The target is the AB hydrolase-1 domain-containing protein from Candidatus Curtissbacteria.

Target sequence: MFREKRSFKNSRGLNLLAIFEGRNRNSPAVVMCHGFGSSKDSESTSDLAQKLITSGFNVYRFDFTGCGQSEGNLDQCTPNAGLDDLSSAVRNLGKEKFALYGSSYGGFISLMYASGKKITSS

Starting nanobody, numbered sequentially along the chain: QVQLVESGGGLVQPGGSLRLSCAASGSISSAVEMGWYRQAPGEQRESVASMLRFGITYYADSVKGRFTISRDNAKNTVALQMNSLKPEDTAVYYCHAIFQEGLGFHFYWGQGTQVTVSS

Structure prediction before any mutation:
């Protein structure tokens, strides 16, 4: 059993907060991307993280720019900022394999990360 | 299956320049991210620069303003232009790429290319 509080900077120099948690460090890792205005510590995010851990995954959950305990303001929580935050979180995770989970805004960011499409304002 | 091949390393004087190149083969899709790490003897590997498919970049503080990353998404290639090189930049430089494979994402690494900055 392990639980690690982490902080890291995104490419814009803002400090973001994360929790990496699980039972076995060699288990598959899931990066959780929360919804707009939510956080890594919301009740729904925390509950899902525990279910994933019980099912044998390690969970990496972080706060997007301007959300939770991360630096910035909510009006900076744009699609491009979210992609930068996610890329920076993946770099901090330091695992050679991972999956993504996302809801709402985090789901959108996760899909854009995978597809590589440019984000337009809409 | 994915293989990364680096080139462009070598010996250079302080203040000089080098350009590293890397190509990924063995995948039909574009990499989600490509970039560079480095490791000096006795030190941990550190991220130097990376770029997402559509241009969001990261640079380590120690290289900002001196190094420039670029990539060609269609060819799955990435390059690192290294200017104003310092002895502290001496390291083995590893190309990396992230590819989506099924429902997951996998990191791939090159074999490394030596960069030596000395008089």
């Amino acid at each position: 059993m392990f639980r690690e509080k982490r902080s890291f900077k995104n490419s814009r120099g803002l400090n973001l907060l994360a929790i990496f948690e699980g039972r076995n460090r060699n288990s598959p890792a899931v990066v959780m991307c929360h919804g707009f205005g939510s956080s890594k510590d919301s009740e729904s995010t925390s509950d899902l993280a525990q279910k994933l851990i019980t099912s044998g995954f390690n969970v990496y959950r972080f706060d997007f720019t301007g959300c939770g305990q991360s630096e910035g303001n909510l009006d900076q929580c744009t699609p491009n900022a979210g992609l930068d935050d996610l890329s920076s979180a993946v770099r901090n995770l330091g695992k050679e394999k991972f999956a993504l989970y996302g809801s709402s805004y985090g789901g959108f960011i996760s899909l854009m990360y995978a597809s590589g499409k440019k984000i337009t304002s809409s | 299956q994915v293989q990364l091949v680096e080139s462009g390393g070598g010996l250079v004087q302080p203040g000089g320049s080098l350009r590293l190149s890397c190509a990924a083969s063995g995948s039909i899709s574009s990499a989600v991210e490509m970039g560079w790490y480095r490791q000096a003897p006795g030190e941990q590997r550190e991220s130097v620069a990376s770029m997402l498919r559509f241009g969001i970049t990261y640079y380590a503080d120690s290289v900002k303003g001196r190094f420039t990353i670029s990539r060609d998404n269609a060819k799955n290639t990435v390059a690192l232009q290294m200017n104003s090189l310092k002895p502290e930049d001496t390291a083995v430089y590893y190309c990396h790429a992230i590819f989506q494979e099924g429902l997951g994402f996998h990191f791939y690494w090159g074999q490394g290319t030596q960069v030596t900055v000395s008089s």

All structures and binding effects described here were predicted by computation, and none was measured.

## Trial 1: L52M/I56V

The starting nanobody was the first template, the best design so far. In its CDR2, L52 lay against target L83, S87 and Y113, and I56 against target N80, L83 and D84. Predicted binding for L52M/I56V was far weaker than for the template.

M52 kept the same partners, but V56 reached only D84, and binder S47 left target R91. Flexible methionine may have fitted less snugly than leucine, although this trial could not separate the replacements.

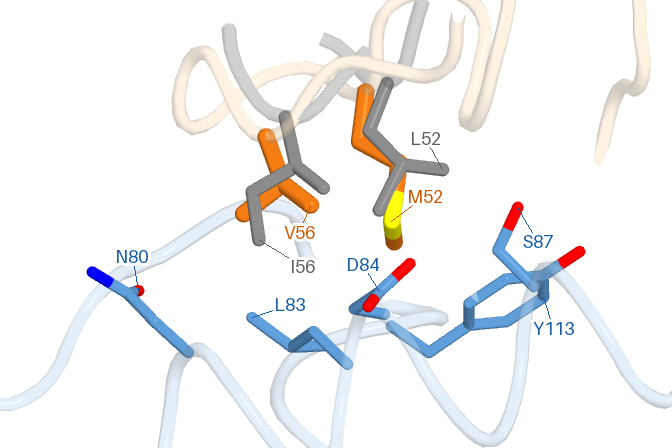
L52M/I56V beside target N80, L83, D84, S87 and Y113, with old side chains gray, new ones orange and target residues blue. Throughout, dashed lines are the polar contacts of just the one model drawn; the text goes by what most predictions agree on, which may be fewer bonds.

## Trial 2: I56T/L103M

Binder I56 rested on target N80, L83 and D84, while L103 in CDR3 only grazed target A99. I56T/L103M was predicted to be a worse binder and was dropped.

M103 remained peripheral, and T56 retained only D84. Polar threonine probably made a poor substitute for a hydrophobic side chain next to target L83.

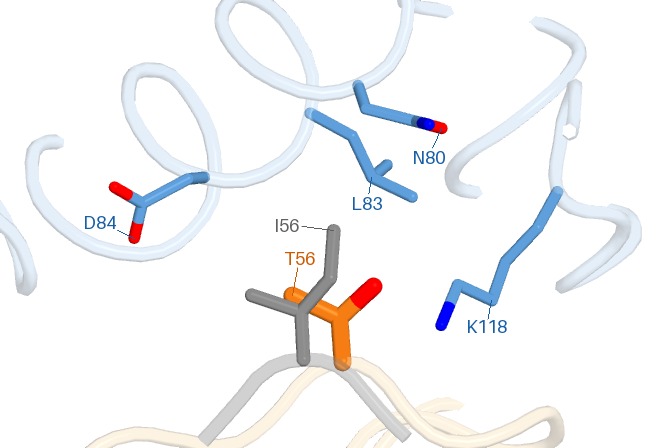
I56T with target N80, L83 and D84.

## Trial 3: F54E

F54 in CDR2 touched target L83, G116 and K117. Relative to the template, F54E strengthened the modelled interaction, and it was carried forward.

E54 kept L83 and G116 but lost K117, so an aromatic ring seemed unnecessary here. The nearby target lysines might favor a negative charge, but no salt bridge appeared, and the contacts left the gain unexplained.

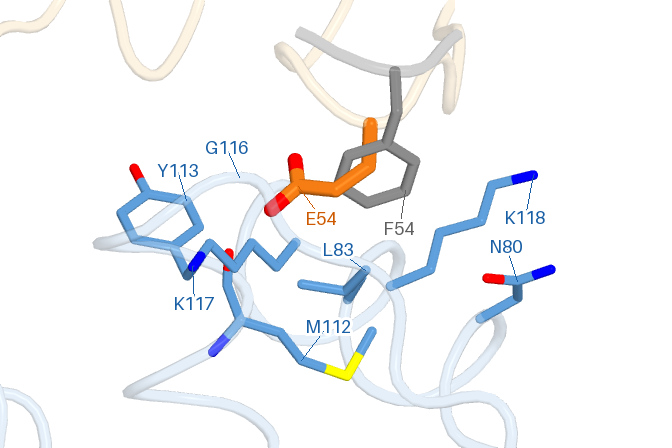
F54E with target L83, G116, K117 and K118.

## Trial 4: R53K/F105L

Binder R53 touched target G116. F105 in CDR3 shared a backbone hydrogen bond with target F98 and nestled among F98, L100, Y113 and A114. R53K/F105L lowered computed affinity sharply, and the template stood.

K53 kept G116 and added a hydrogen bond to the backbone of target S115. L105 held its backbone bond but lost A114. The likelier problem was that leucine underfilled a hydrophobic patch suited to a flat ring.

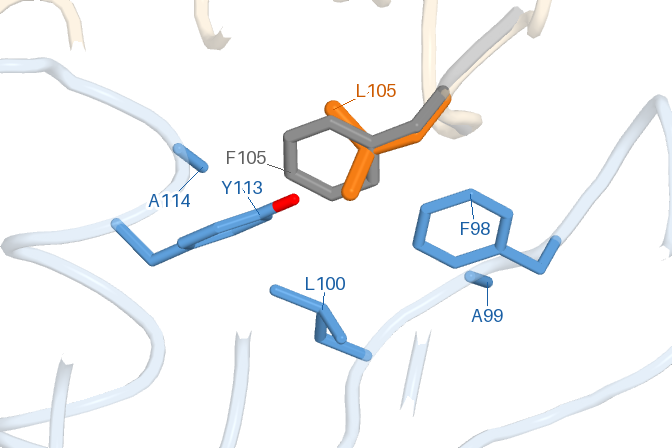
F105L with target F98, L100, Y113 and A114.

## Trial 5: I56L/Y58S

In CDR2, I56 contacted target N80, L83 and D84, and Y58 leaned on target S11 and R91. Predicted binding strength for I56L/Y58S fell far below that of the template.

L56 lost N80, while S58 hydrogen-bonded to R91 and no longer reached S11. Binder E33 gained a salt bridge to R91, but several contacts elsewhere disappeared. The new polar bonds may not have made up for losing tyrosine's broad surface.

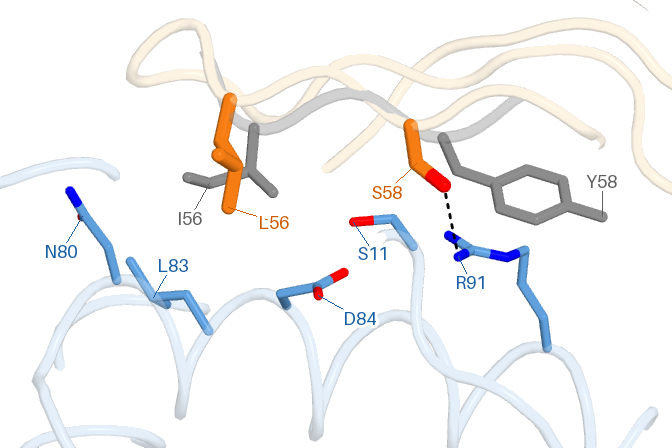
I56L/Y58S with target S11, N80, L83, D84 and R91.

## Trial 6: L103I/F105I

Binder L103 brushed target A99, and F105 occupied the patch formed by target F98, L100, Y113 and A114. The prediction for L103I/F105I was a much worse binder, so neither replacement was kept.

I103 stayed marginal. I105 preserved the backbone bond to F98 but lost Y113. As in trial 4, an aliphatic residue covered only part of the patch, suggesting that the ring mattered, though neither trial changed it alone.

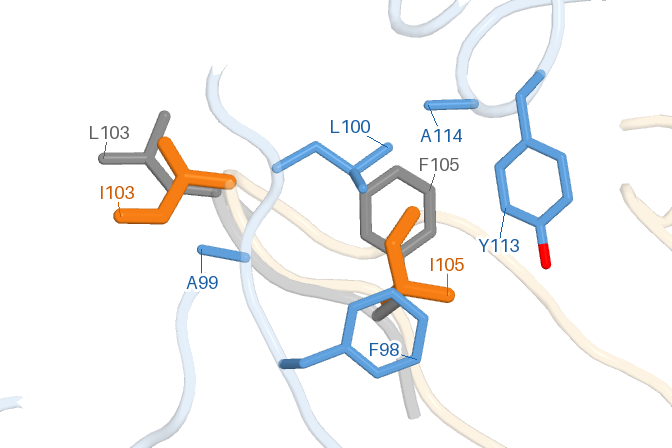
L103I/F105I with target F98, A99, L100, Y113 and A114.

## Trial 7: L52F/Y58E

Binder L52 sat against target L83, S87 and Y113, and Y58 against target S11 and R91. Compared with the template, L52F/Y58E made the predicted interaction far weaker.

The variant could not be placed reliably on the target, leaving no contacts to interpret. Crowding by phenylalanine and loss of the tyrosine ring were both possible causes.

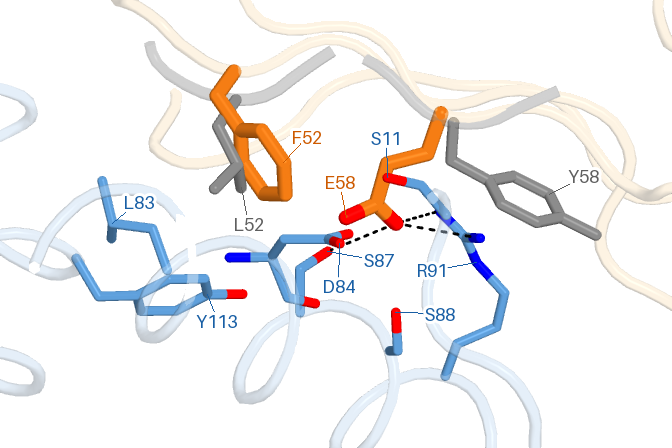
L52F/Y58E with target S11, L83, S87, R91 and Y113.

## Trial 8: R53H/F105W

Binder R53 bordered target G116, while F105 met target F98, L100, Y113 and A114. In the calculations, R53H/F105W greatly reduced affinity, and it was set aside.

The binding geometry was again uncertain. Tryptophan may have been too bulky for the patch, but the histidine could also have contributed.

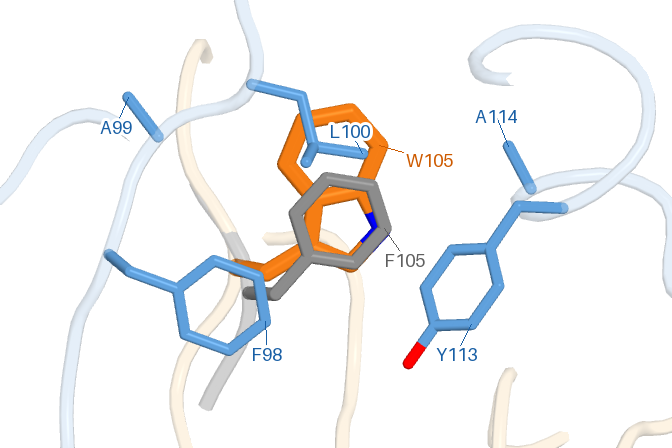
F105W with target F98, L100, Y113 and A114.

## Trial 9: I56R/T57S

Binder I56 covered N80, L83 and D84 on a target helix, and T57 skimmed target S11. Modelled binding for I56R/T57S was much weaker than for the template.

R56 hydrogen-bonded to N80 and kept D84 but lost L83, while S57 made no lasting contact. Hydrogen bonds from binder E33 to target S87 and binder W109 to target E96 also vanished. A long, charged side chain at 56 may have unsettled the wider interface.

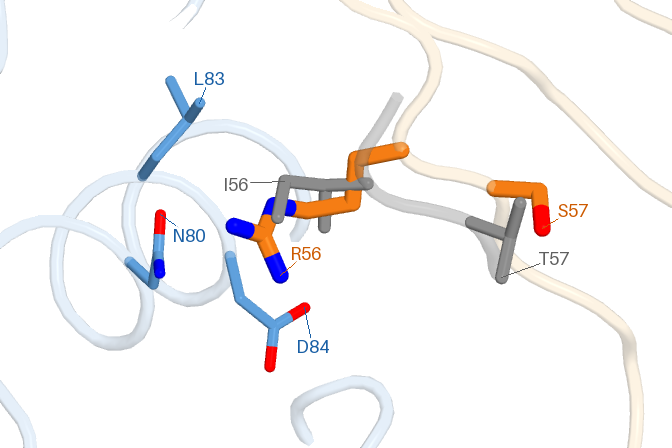
I56R/T57S with target N80, L83 and D84.

## Trial 10: I56V

Binder I56, still touching target N80, L83 and D84, was shortened to valine with no other replacement. I56V was predicted to be roughly neutral, and the template kept isoleucine.

V56 gave up N80 but held L83 and D84, so the N80 contact appeared dispensable. This pointed to L52M, or the combination, as the cause of the loss in trial 1, although that template differed at position 54.

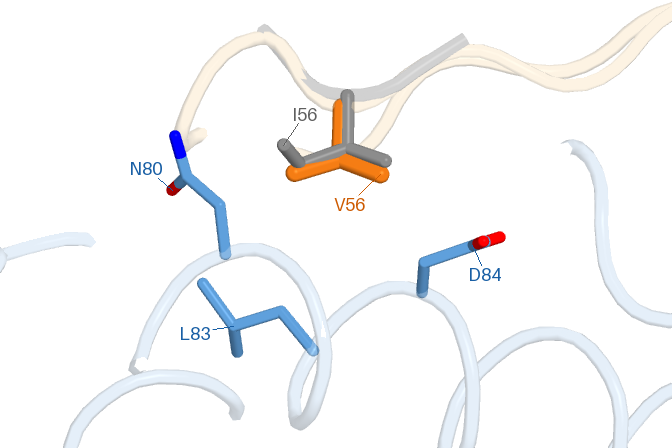
I56V with target N80, L83 and D84.

## Trial 11: S30P/H106R

S30 in CDR1 had no stable contact with the target, and H106 in CDR3 lay against target K97. Relative to the template, S30P/H106R made the computed interaction stronger, and both replacements were carried forward.

P30 likewise made no steady contact. R106 still lay along K97, bringing like charges close together, so the contacts did not account for the improvement. Proline might have stiffened CDR1 in a useful shape, but neither replacement was tested alone.

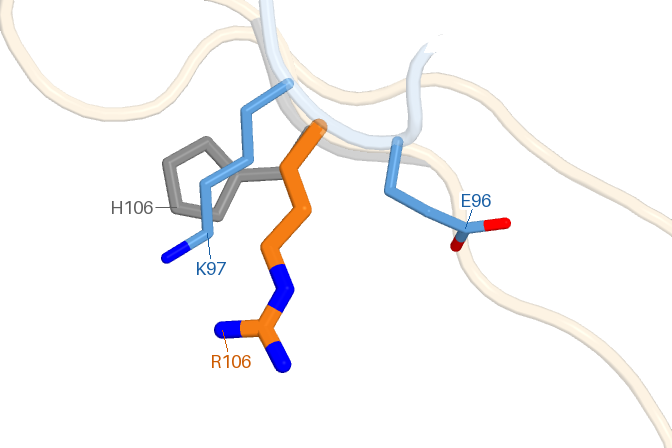
H106R with target E96 and K97.

## Trial 12: L52H/R106P

Binder L52 contacted target L83, S87 and Y113, and R106 flanked target K97. L52H/R106P was expected to lower affinity and was not kept.

H52 lost S87 but hydrogen-bonded to the backbone of Y113, while P106 scarcely reached target E96 and K97. Histidine may have been too polar for its site, or proline may have strained the backbone between binder residues 105 and 107, both hydrogen-bonded to the target.

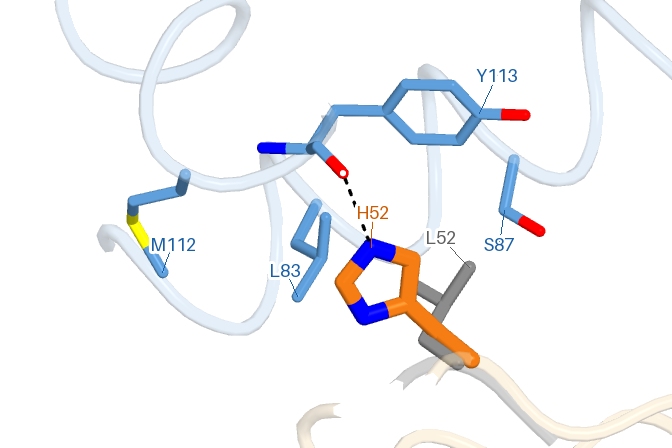
L52H with target L83, S87, M112 and Y113.

## Trial 13: E54L/F107R

Binder E54 touched target L83 and G116. F107 rested on target V90, E96 and F98 and shared a backbone hydrogen bond with E96. Predicted binding strength for E54L/F107R exceeded that of the template, which it replaced.

L54 contacted target G116 and K117. R107 lost F98 but kept its E96 interactions and hydrogen-bonded to the backbones of target V90 and K95. Arginine donates hydrogen bonds readily and plausibly suited the carbonyls where the target helix gives way to a loop, though L54 may have shared in the gain.

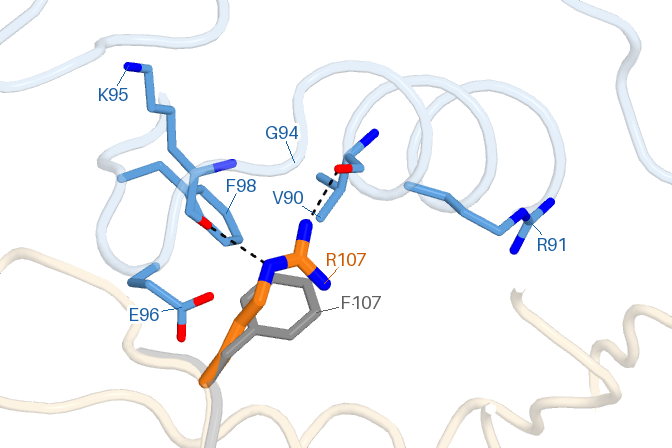
F107R with target V90, K95, E96 and F98.

## Trial 14: V32F/L54I

V32 in CDR1 sat against target Y113 and A114, and binder L54 against target G116 and K117. V32F/L54I was modelled as a far poorer binder and was discarded.

F32 kept the same partners, I54 added target L83 and K118, and binder E101 formed a salt bridge with target K97. These contacts did not explain the loss. One possibility was that phenylalanine strained a space sized for valine.

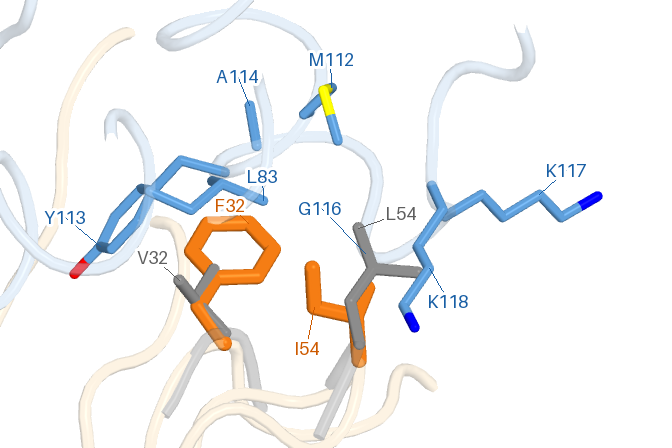
V32F/L54I with target L83, Y113, A114, G116, K117 and K118.

## Trial 15: R53K/R107Y

Binder R53 hydrogen-bonded to the backbone of target S115 and touched G116, while R107 bonded to the backbones of target V90, K95 and E96. R53K/R107Y left the predicted interaction about as strong as before, and the template was retained.

K53 preserved arginine's contacts. Y107 kept the E96 backbone bond and lay against V90 and E96, but lost the other hydrogen bonds. Packing may have compensated for them, or the two replacements may have offset each other.

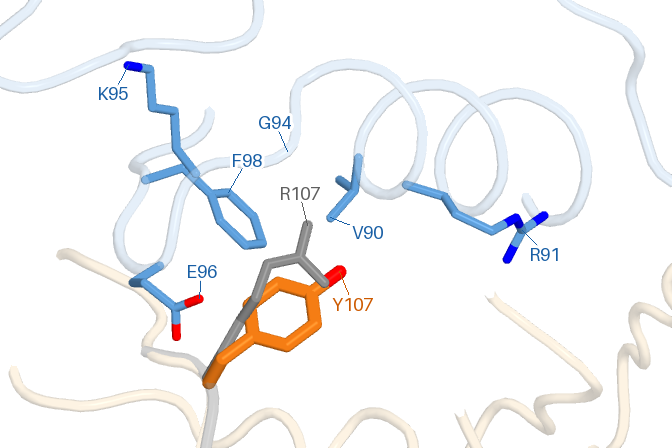
R107Y with target V90, K95 and E96.

## The resulting design

The best design came from trial 13. It carried S30P/F54L/H106R/F107R relative to the starting nanobody and was predicted to bind far better, with a confidently modelled interface.

Final sequence: QVQLVESGGGLVQPGGSLRLSCAASGSISPAVEMGWYRQAPGEQRESVASMLRLGITYYADSVKGRFTISRDNAKNTVALQMNSLKPEDTAVYYCHAIFQEGLGFRRYWGQGTQVTVSS

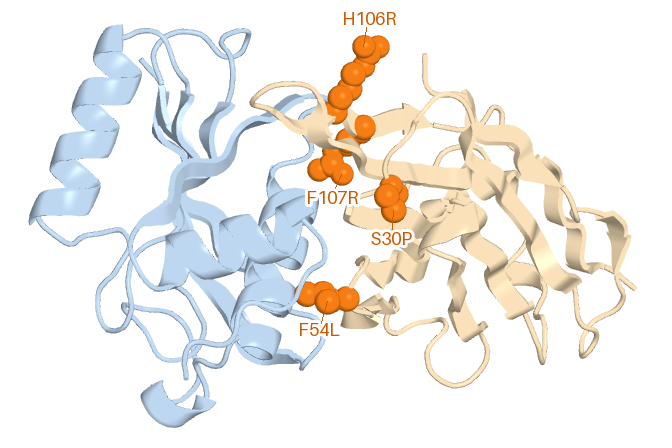
The final complex, with the target pale blue, the binder pale orange and side chains that differ from the start as orange spheres.

## What the predictions favored

In CDR3, the predictions favored backbone hydrogen bonds from binder positions 105 and 107 to target F98 and E96, with phenylalanine at 105 covering target F98, L100, Y113 and A114. Arginine at 107 reached the backbone of target V90 and K95, and tyrosine was comparable when paired with R53K.

In CDR2, they favored leucine at 52 and isoleucine or valine at 56 against the target helix around L83, arginine or lysine at 53 near target S115, and tyrosine at 58 against target R91. Position 54 accepted glutamate or, alongside R107, leucine.

The replacements to avoid, on evidence from paired changes, were aliphatic or larger residues at binder position 105, a bulky ring at 32, polar residues at 56, and loss of L52 or Y58. Extra contacts or hydrogen bonds alone were a poor guide to predicted affinity.